Q: The target is a thiamine-binding protein domain-containing protein from Negativicutes: MNTLIALCIAPCGTGDEYAADVAEIVDIIRRSGLKSRTNSMFTEIEGEWDEVMSVVKKATFHFAERGIRTEVIMKADIRPGHTNMMTRKVAAVEDILKK

The starting nanobody, numbered sequentially along its chain, is: QVQLQESGGGLVMTGGSLRLSCAVSGRTDSVESMAWFRQAPGKEREFVSGMILFIGRTYSADSVKDRFTISRDKTKNTVYLQMNSLKPEDTAVYYCAAAKDWDLSLLSDPGFYDYWGQGTQVTVSS

The two are predicted to dock like this:
């Protein structure tokens, strides 16, 4: 079933220099081929549930298997029968605002 | 190390089907991507179809994407190429390849792969 998530994976013990750690996670997501978009707070990912969860696991264990305490925040939005929600949700709001 | 063994090649009539198998042995947990390539006499090796194992995403060459499907049996460490609607132009030696890394955009690059099988002959007759 099509799944849209917003994902934040943070290794514990990193100071205020998160960019390199975030880049490692974003790289994993992008190389998987799933539709994704990174914003200032989260990386959004969309695909089949099992595919999305496989990428979340891969990204999370990237730090955890190296012995790093890792925190994951994820929000899922699942609207049965719909796809391309990453684009359509924003477009729908923008269309309303143009009225 | 990783060893790859292809099987399932042979002679088939135009319009027929074959399923190739690639058995993976050795350090199988180090393999993240697998692909099929083929080489016809006098031609360069060309990409057929590839897969990122942990997510199951695939990419196939345009010339075969409607007829060939790559798949995996997780329990047997085996990757398959189902070839349908075969044409004489599909006649080639088919090679299995494996890589320690993954990147959907690099699946078609032969330089991406760390391990190669010996190849299996597929011949499609008129």
């Amino acid at each position: 079933m099509n799944t849209l998530i917003a994902l934040c994976i943070a290794p514990c013990g990193t100071g205020d220099e998160y960019a390199a750690d975030v880049a490692e996670i974003v790289d994993i997501i992008r190389r998987s081929g799933l539709k994704s978009r990174t914003n200032s707070m989260f990386t959004e990912i969309e695909g089949e549930w099992d595919e999305v969860m496989s990428v979340v696991k891969k990204a999370t264990f990237h730090f955890a298997e190296r012995g790093i305490r890792t925190e994951v925040i994820m929000k899922a939005d699942i609207r049965p029968g719909h796809t391309n929600m990453m684009t359509r949700k924003v477009a729908a709001v923008e269309d309303i605002l143009k009225k | 190390q990783v060893q790859l063994q292809e099987s399932g090649g042979g002679l088939v009539m135009t319009g027929g089907s074959l399923r190739l198998s690639c058995a993976v042995s050795g350090r199988t947990d180090s393999v993240e991507s697998m692909a099929w390539f083929r080489q016809a006499p006098g031609k360069e090796r060309e990409f057929v179809s590839g897969m990122i194992l942990f997510i199951g995403r695939t990419y196939s060459a345009d010339s075969v994407k409607d007829r060939f499907t790559i798949s995996r049996d997780k329990t047997k460490n085996t990757v398959y190429l189902q070839m349908n609607s075969l044409k004489p132009e599909d006649t080639a030696v088919y090679y299995c390849a494996a890589a320690k890394d993954w990147d959907l955009s690099l699946l078609s690059d032969p330089g991406f792969y760390d391990y190669w099988g010996q190849g299996t002959q597929v011949t499609v007759s008129s």

A: All structures and binding outcomes here come from computed models of the interface, not from measurements.

Q: Would you expect W102D/L104Q to help this binder engage the target?

A: No, it should hinder engagement severely. In CDR3, W102 lies against target I28, R31 and K58, while L104 touches target G33, and both hydrogen-bond to R31 through their backbones. The mutant has no reliable pose, possibly because two polar side chains cannot replace that hydrophobic surface.

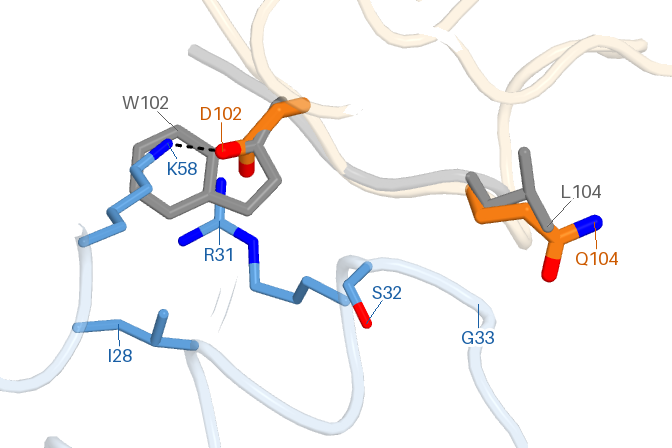
W102D/L104Q near target I28, R31, G33 and K58, with old side chains gray, new ones orange and target residues blue. The close-ups each come from a single predicted structure, whose polar contacts are dashed; the discussion ignores those that don't recur across predictions.

Q: Indicate whether I55W/R57V raises, lowers or preserves binding.

A: It lowers predicted binding sharply. In CDR2, I55 rests on target L34, E51 and V55, and R57 forms a salt bridge with E51. The mutant cannot be placed with confidence. Added bulk at 55, lost charge at 57 or both could be responsible.

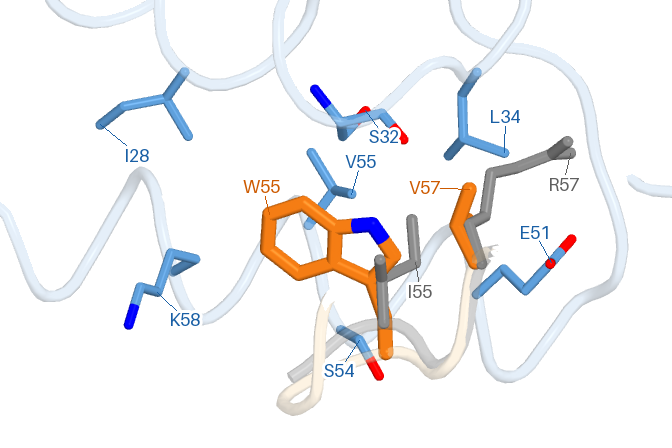
I55W/R57V laid onto the earlier pose, near target L34, E51 and V55.

Q: Rank W102Q against the running best: which binds more strongly?

A: The running best, still the starting design, is predicted to be stronger. Glutamine touches target R31 and hydrogen-bonds to the backbone of target I28, but loses tryptophan's packing against I28 and K58. Even with a new salt bridge from binder D103 to R31, polar contacts seem a poor trade for the ring.

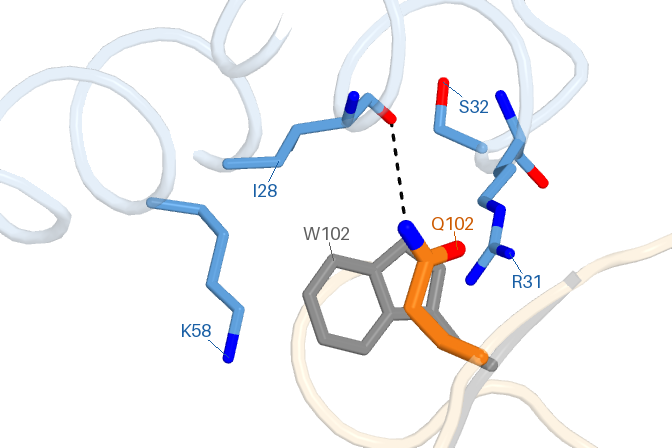
W102Q beside target I28, R31 and K58.

Q: Is I52L/F54R tolerated without loss of affinity?

A: No, predicted affinity falls steeply. In CDR2, I52 touches target S32, and F54 covers S54, V55 and K58 on a target helix. No dependable pose emerges. Arginine would bring positive charge close to K58, though the leucine may also contribute.

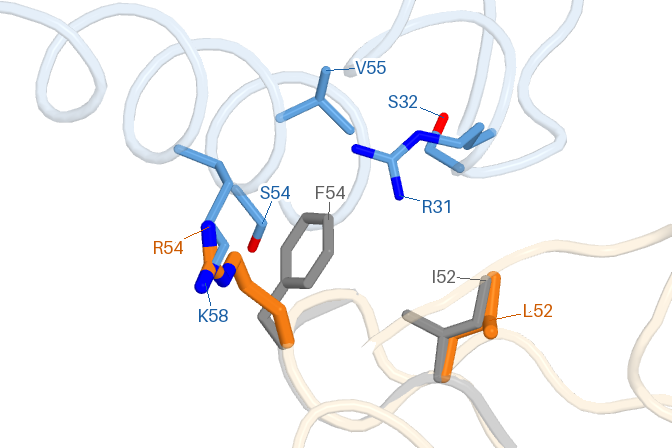
I52L/F54R laid onto the earlier pose, near target S32, S54, V55 and K58.

Q: Would you expect R57Y to help?

A: No, it should hurt badly. Binder R57 runs along the target's G33 and L34 loop and pairs with E51. With tyrosine, the model finds no convincing arrangement, which suggests that a rigid, neutral ring is a poor substitute for a flexible, positive chain.

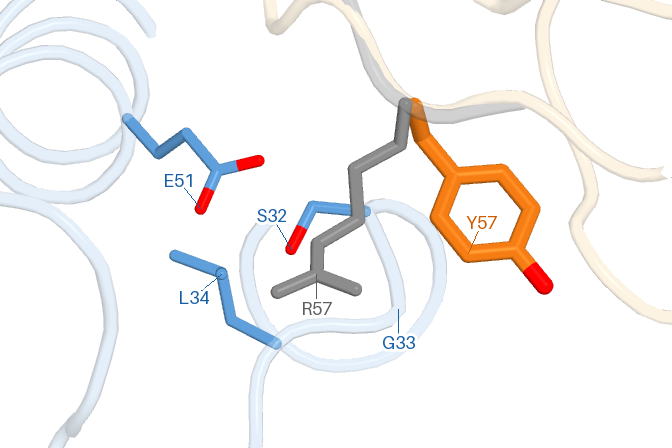
R57Y laid onto the earlier pose, near target G33, L34 and E51.

Q: Does R57K raise, lower or preserve binding?

A: It preserves predicted binding, without displacing the running best. Lysine only grazes target S32, G33, L34 and E51, so arginine's salt bridge appears dispensable. A flexible positive side chain near E51 may be enough.

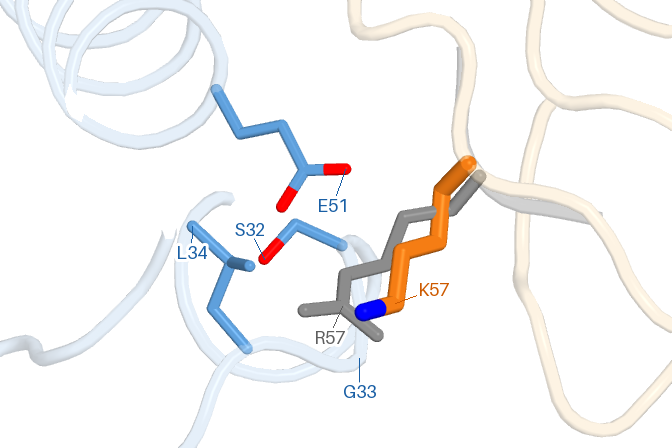
R57K beside target S32, G33, L34 and E51.

Q: How does F54A/L104P rank against the running best?

A: The running best is predicted to be far stronger, and the mutant's placement is uncertain. Alanine removes the ring that covers target V55 and K58. Proline lacks an amide hydrogen and restricts the backbone, which could upset the main-chain hydrogen bond between binder 104 and target R31. Either might suffice.

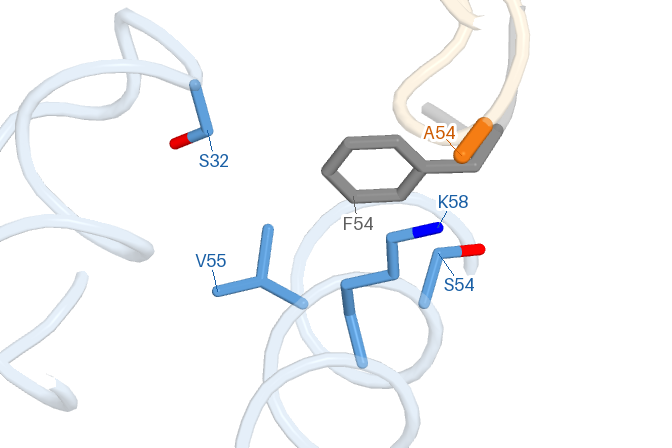
F54A laid onto the earlier pose, near target S54, V55 and K58.

Q: Is F54P/D103I tolerated?

A: No, much of the predicted affinity is lost, along with any trustworthy pose. Proline removes the same CDR2 ring and may distort the loop, while isoleucine replaces a polar CDR3 residue lying against target R31. Their effects cannot be separated.

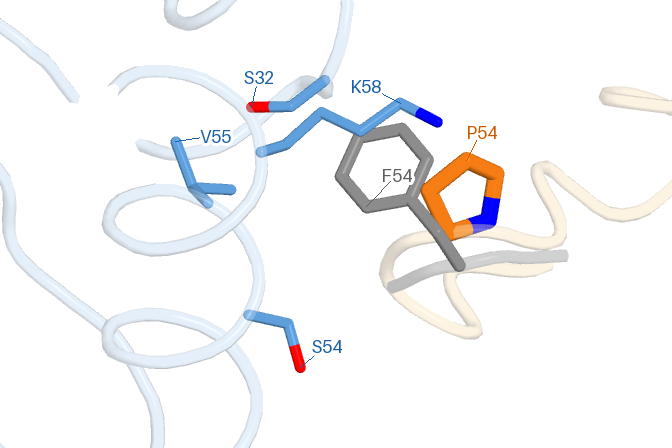
F54P laid onto the earlier pose, near target S54, V55 and K58.

Q: Would you expect I55S/W102Y to improve engagement?

A: No, it should hinder it, and the binder docks differently. Serine leaves the target's L34, E51 and V55 for A20 and E24. Tyrosine leaves I28, R31 and K58 for target E24, D27 and H62. Both form new hydrogen bonds, but these apparently do not repay the original packing.

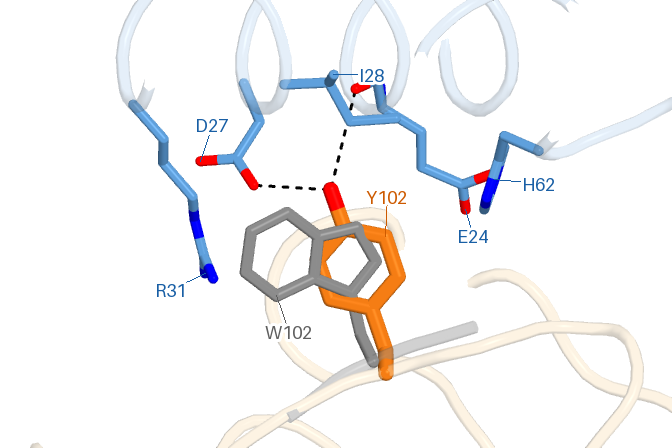
W102Y with the old binder laid onto the new pose, near target E24, D27 and H62.

Q: Indicate whether D103N raises, lowers or preserves binding.

A: It preserves it in the model, and the running best stays. Asparagine lies against target R31 just as aspartate does. The two are similar in shape, so negative charge seems unnecessary at this position.

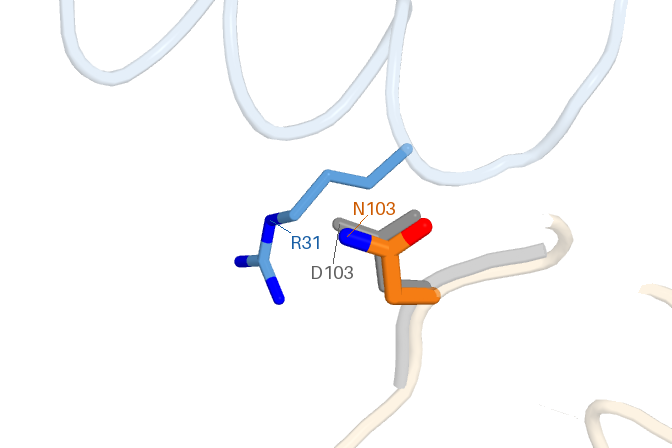
D103N beside target R31.

Q: Which binds more strongly, W102F/D103Y or the running best?

A: The running best is expected to. F102 keeps target I28 and R31 but loses K58 and the hydrogen bond to R31, against which Y103 now rests. Binder I52 and R57 also lose touch with target S32 and G33, respectively. This pair alone cannot show which substitution is at fault.

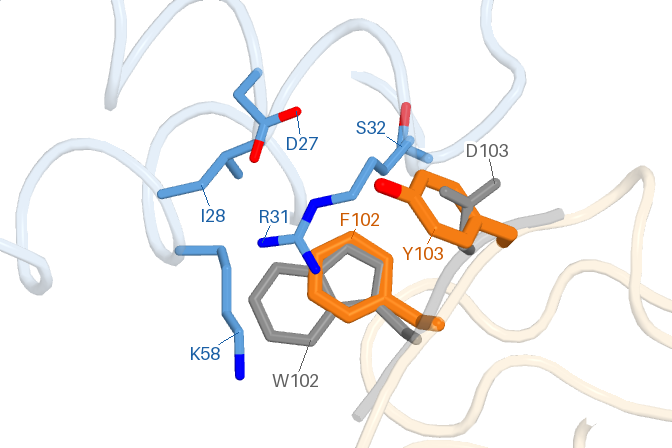
W102F/D103Y beside target I28, R31 and K58.

Q: Is I55V/L104I tolerated without loss of affinity?

A: Yes, and predicted affinity even improves, making this the running best. The smaller valine keeps contact with target L34, E51 and V55. Isoleucine retains the main-chain hydrogen bond to target R31 and the G33 contact, and adds packing against R31. Binder F54 also gains a backbone hydrogen bond to target S54. The two substitutions may together allow a closer fit.

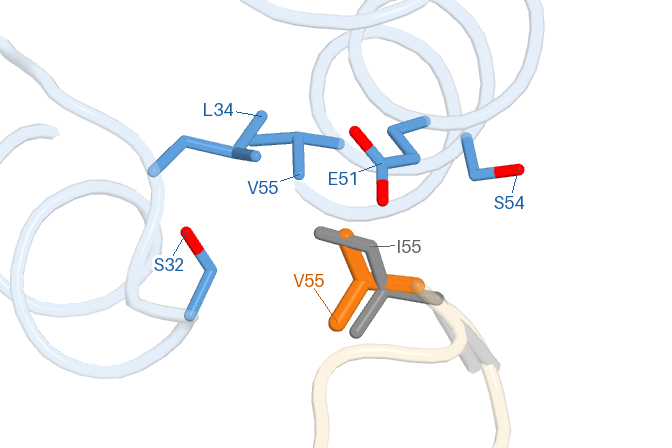
I55V beside target L34, E51 and V55.

Q: Would you expect E32G to help on that background?

A: No, it should hinder engagement. E32 in CDR1 forms a salt bridge with target K58, whereas glycine makes no lasting contact. Losing the charge pair is the likely cause, though glycine may also loosen the loop.

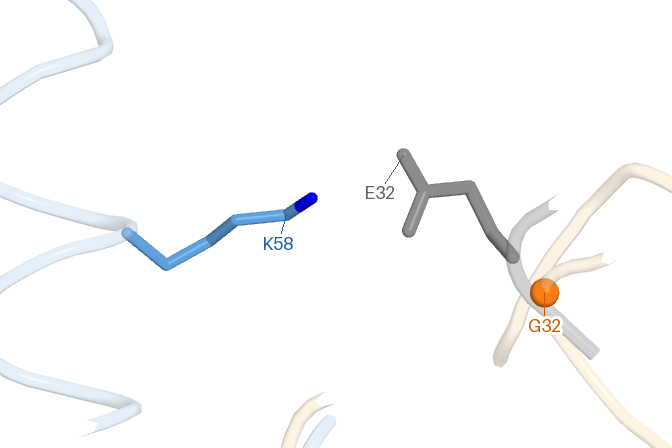
E32G near target K58.

Q: Does W102F by itself raise, lower or preserve binding?

A: It raises predicted binding and is carried forward. Phenylalanine keeps tryptophan's contacts with target I28, R31 and K58, including the backbone hydrogen bond to R31. The contacts don't explain the gain, though a smaller hydrophobic ring may fit more easily. This casts suspicion on D103Y in the earlier pair, although the background has since changed.

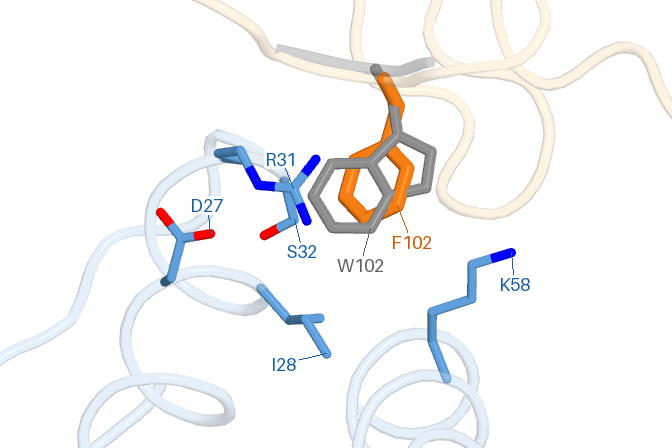
W102F beside target I28, R31 and K58.

Q: Rank S108T/D109S against the running best.

A: The mutant appears stronger in the model and becomes the running best. Neither CDR3 position holds a steady contact with the target, before or after. Elsewhere, binder V55 trades target L34 and V55 for S32, and binder R57 trades packing against L34 for E51. The benefit is presumably indirect, perhaps through loop shape or charge.

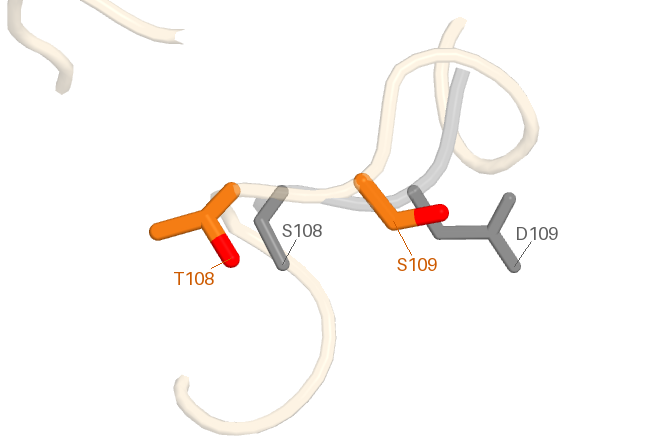
S108T/D109S, with no target residue close enough to be drawn.

Q: Is F54S/I104F tolerated?

A: No, predicted affinity drops heavily, and no credible pose remains. Serine strips away the ring over target S54, V55 and K58. Phenylalanine adds bulk where I104 sits against target R31 and G33, which might disturb the main-chain hydrogen bond.

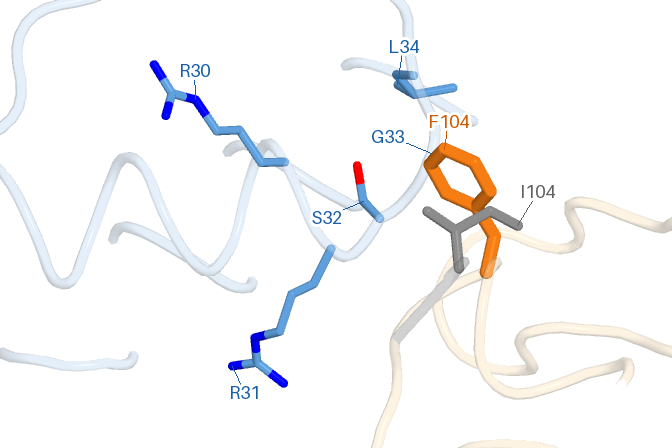
I104F laid onto the earlier pose, near target R31, S32 and G33.

Q: Would you expect F54S alone to help?

A: No, it should hinder engagement greatly, again leaving the pose unresolved. Serine presumably cannot cover target V55 and the hydrocarbon stem of K58 as phenylalanine does. This substitution is enough to account for the preceding loss, so the effect of I104F remains unknown.

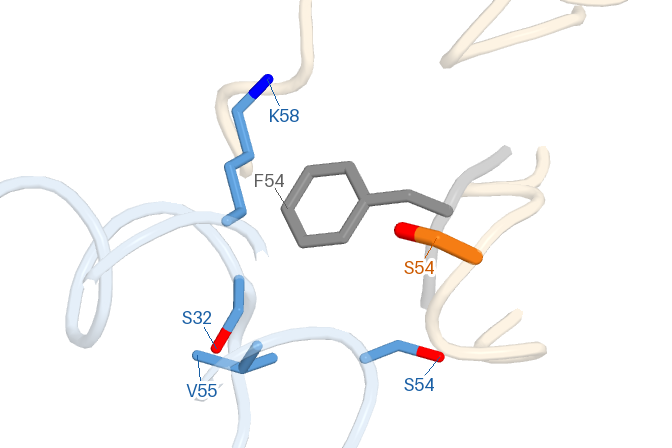
F54S near target S54, V55 and K58.

Q: Indicate whether Y59N/F102G raises, lowers or preserves binding.

A: It lowers predicted binding by a wide margin. Y59 in CDR2 only brushes target S32 and G33, and asparagine makes no stable contact. G102 gives up target I28, K58 and the hydrogen bond to R31, which it now scarcely reaches. CDR2 contacts rearrange too, with binder F54 losing its hydrogen bond to target S54. The missing ring at 102 is the likelier cause, but it is not isolated here.

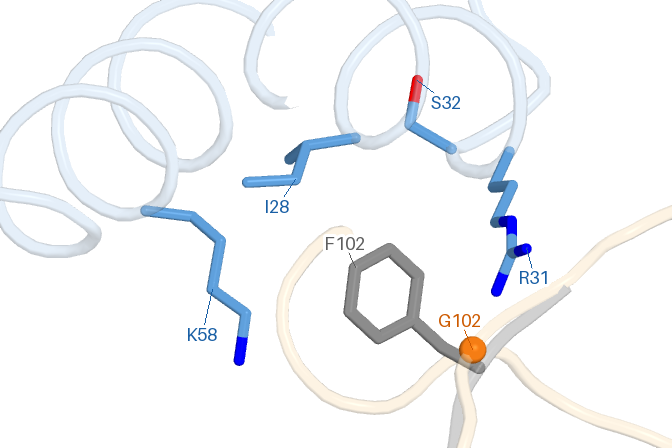
F102G beside target I28, R31 and K58.

Q: Which design is best overall?

A: The one carrying I55V/W102F/L104I/S108T/D109S, which has a confidently modelled interface and is predicted to bind far better than the start: QVQLQESGGGLVMTGGSLRLSCAVSGRTDSVESMAWFRQAPGKEREFVSGMILFVGRTYSADSVKDRFTISRDKTKNTVYLQMNSLKPEDTAVYYCAAAKDFDISLLTSPGFYDYWGQGTQVTVSS

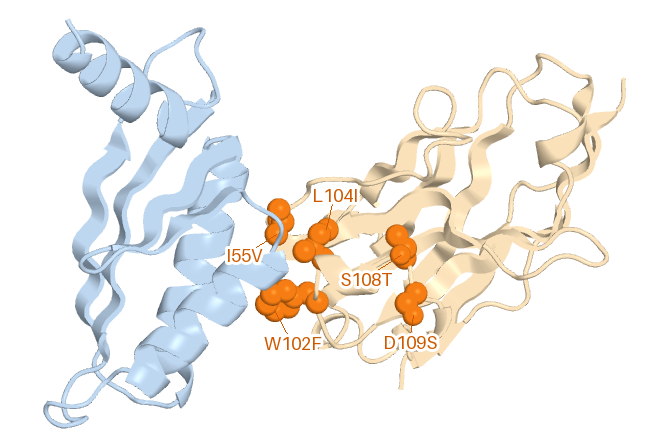
The whole final complex, with the target pale blue, the binder pale orange and side chains that differ from the start as orange spheres.

Q: What does this target want from a binder?

A: The predictions favor two hydrophobic rings on its helices: binder F54 over target S54, V55 and K58, and binder F102 against target I28, R31 and K58. At 102, phenylalanine does better than tryptophan. Modest aliphatic side chains suit the neighboring positions, with I52 and V55 by target S32, and I104 keeping its main-chain hydrogen bond to target R31.

Around this core, the models favor complementary charges: binder E32 for target K58, and arginine or lysine at 57 near target E51. Binder D101 pairs with target R31, though no mutant tests it. Aspartate or asparagine serves at 103, and T108 with S109 appears to help without touching the target.

The predictions argue against small or polar replacements for either ring, glycine at 32 and tyrosine at 57. Prolines and extra bulk at 55, 103 or 104 also look risky, but that evidence comes only from paired substitutions.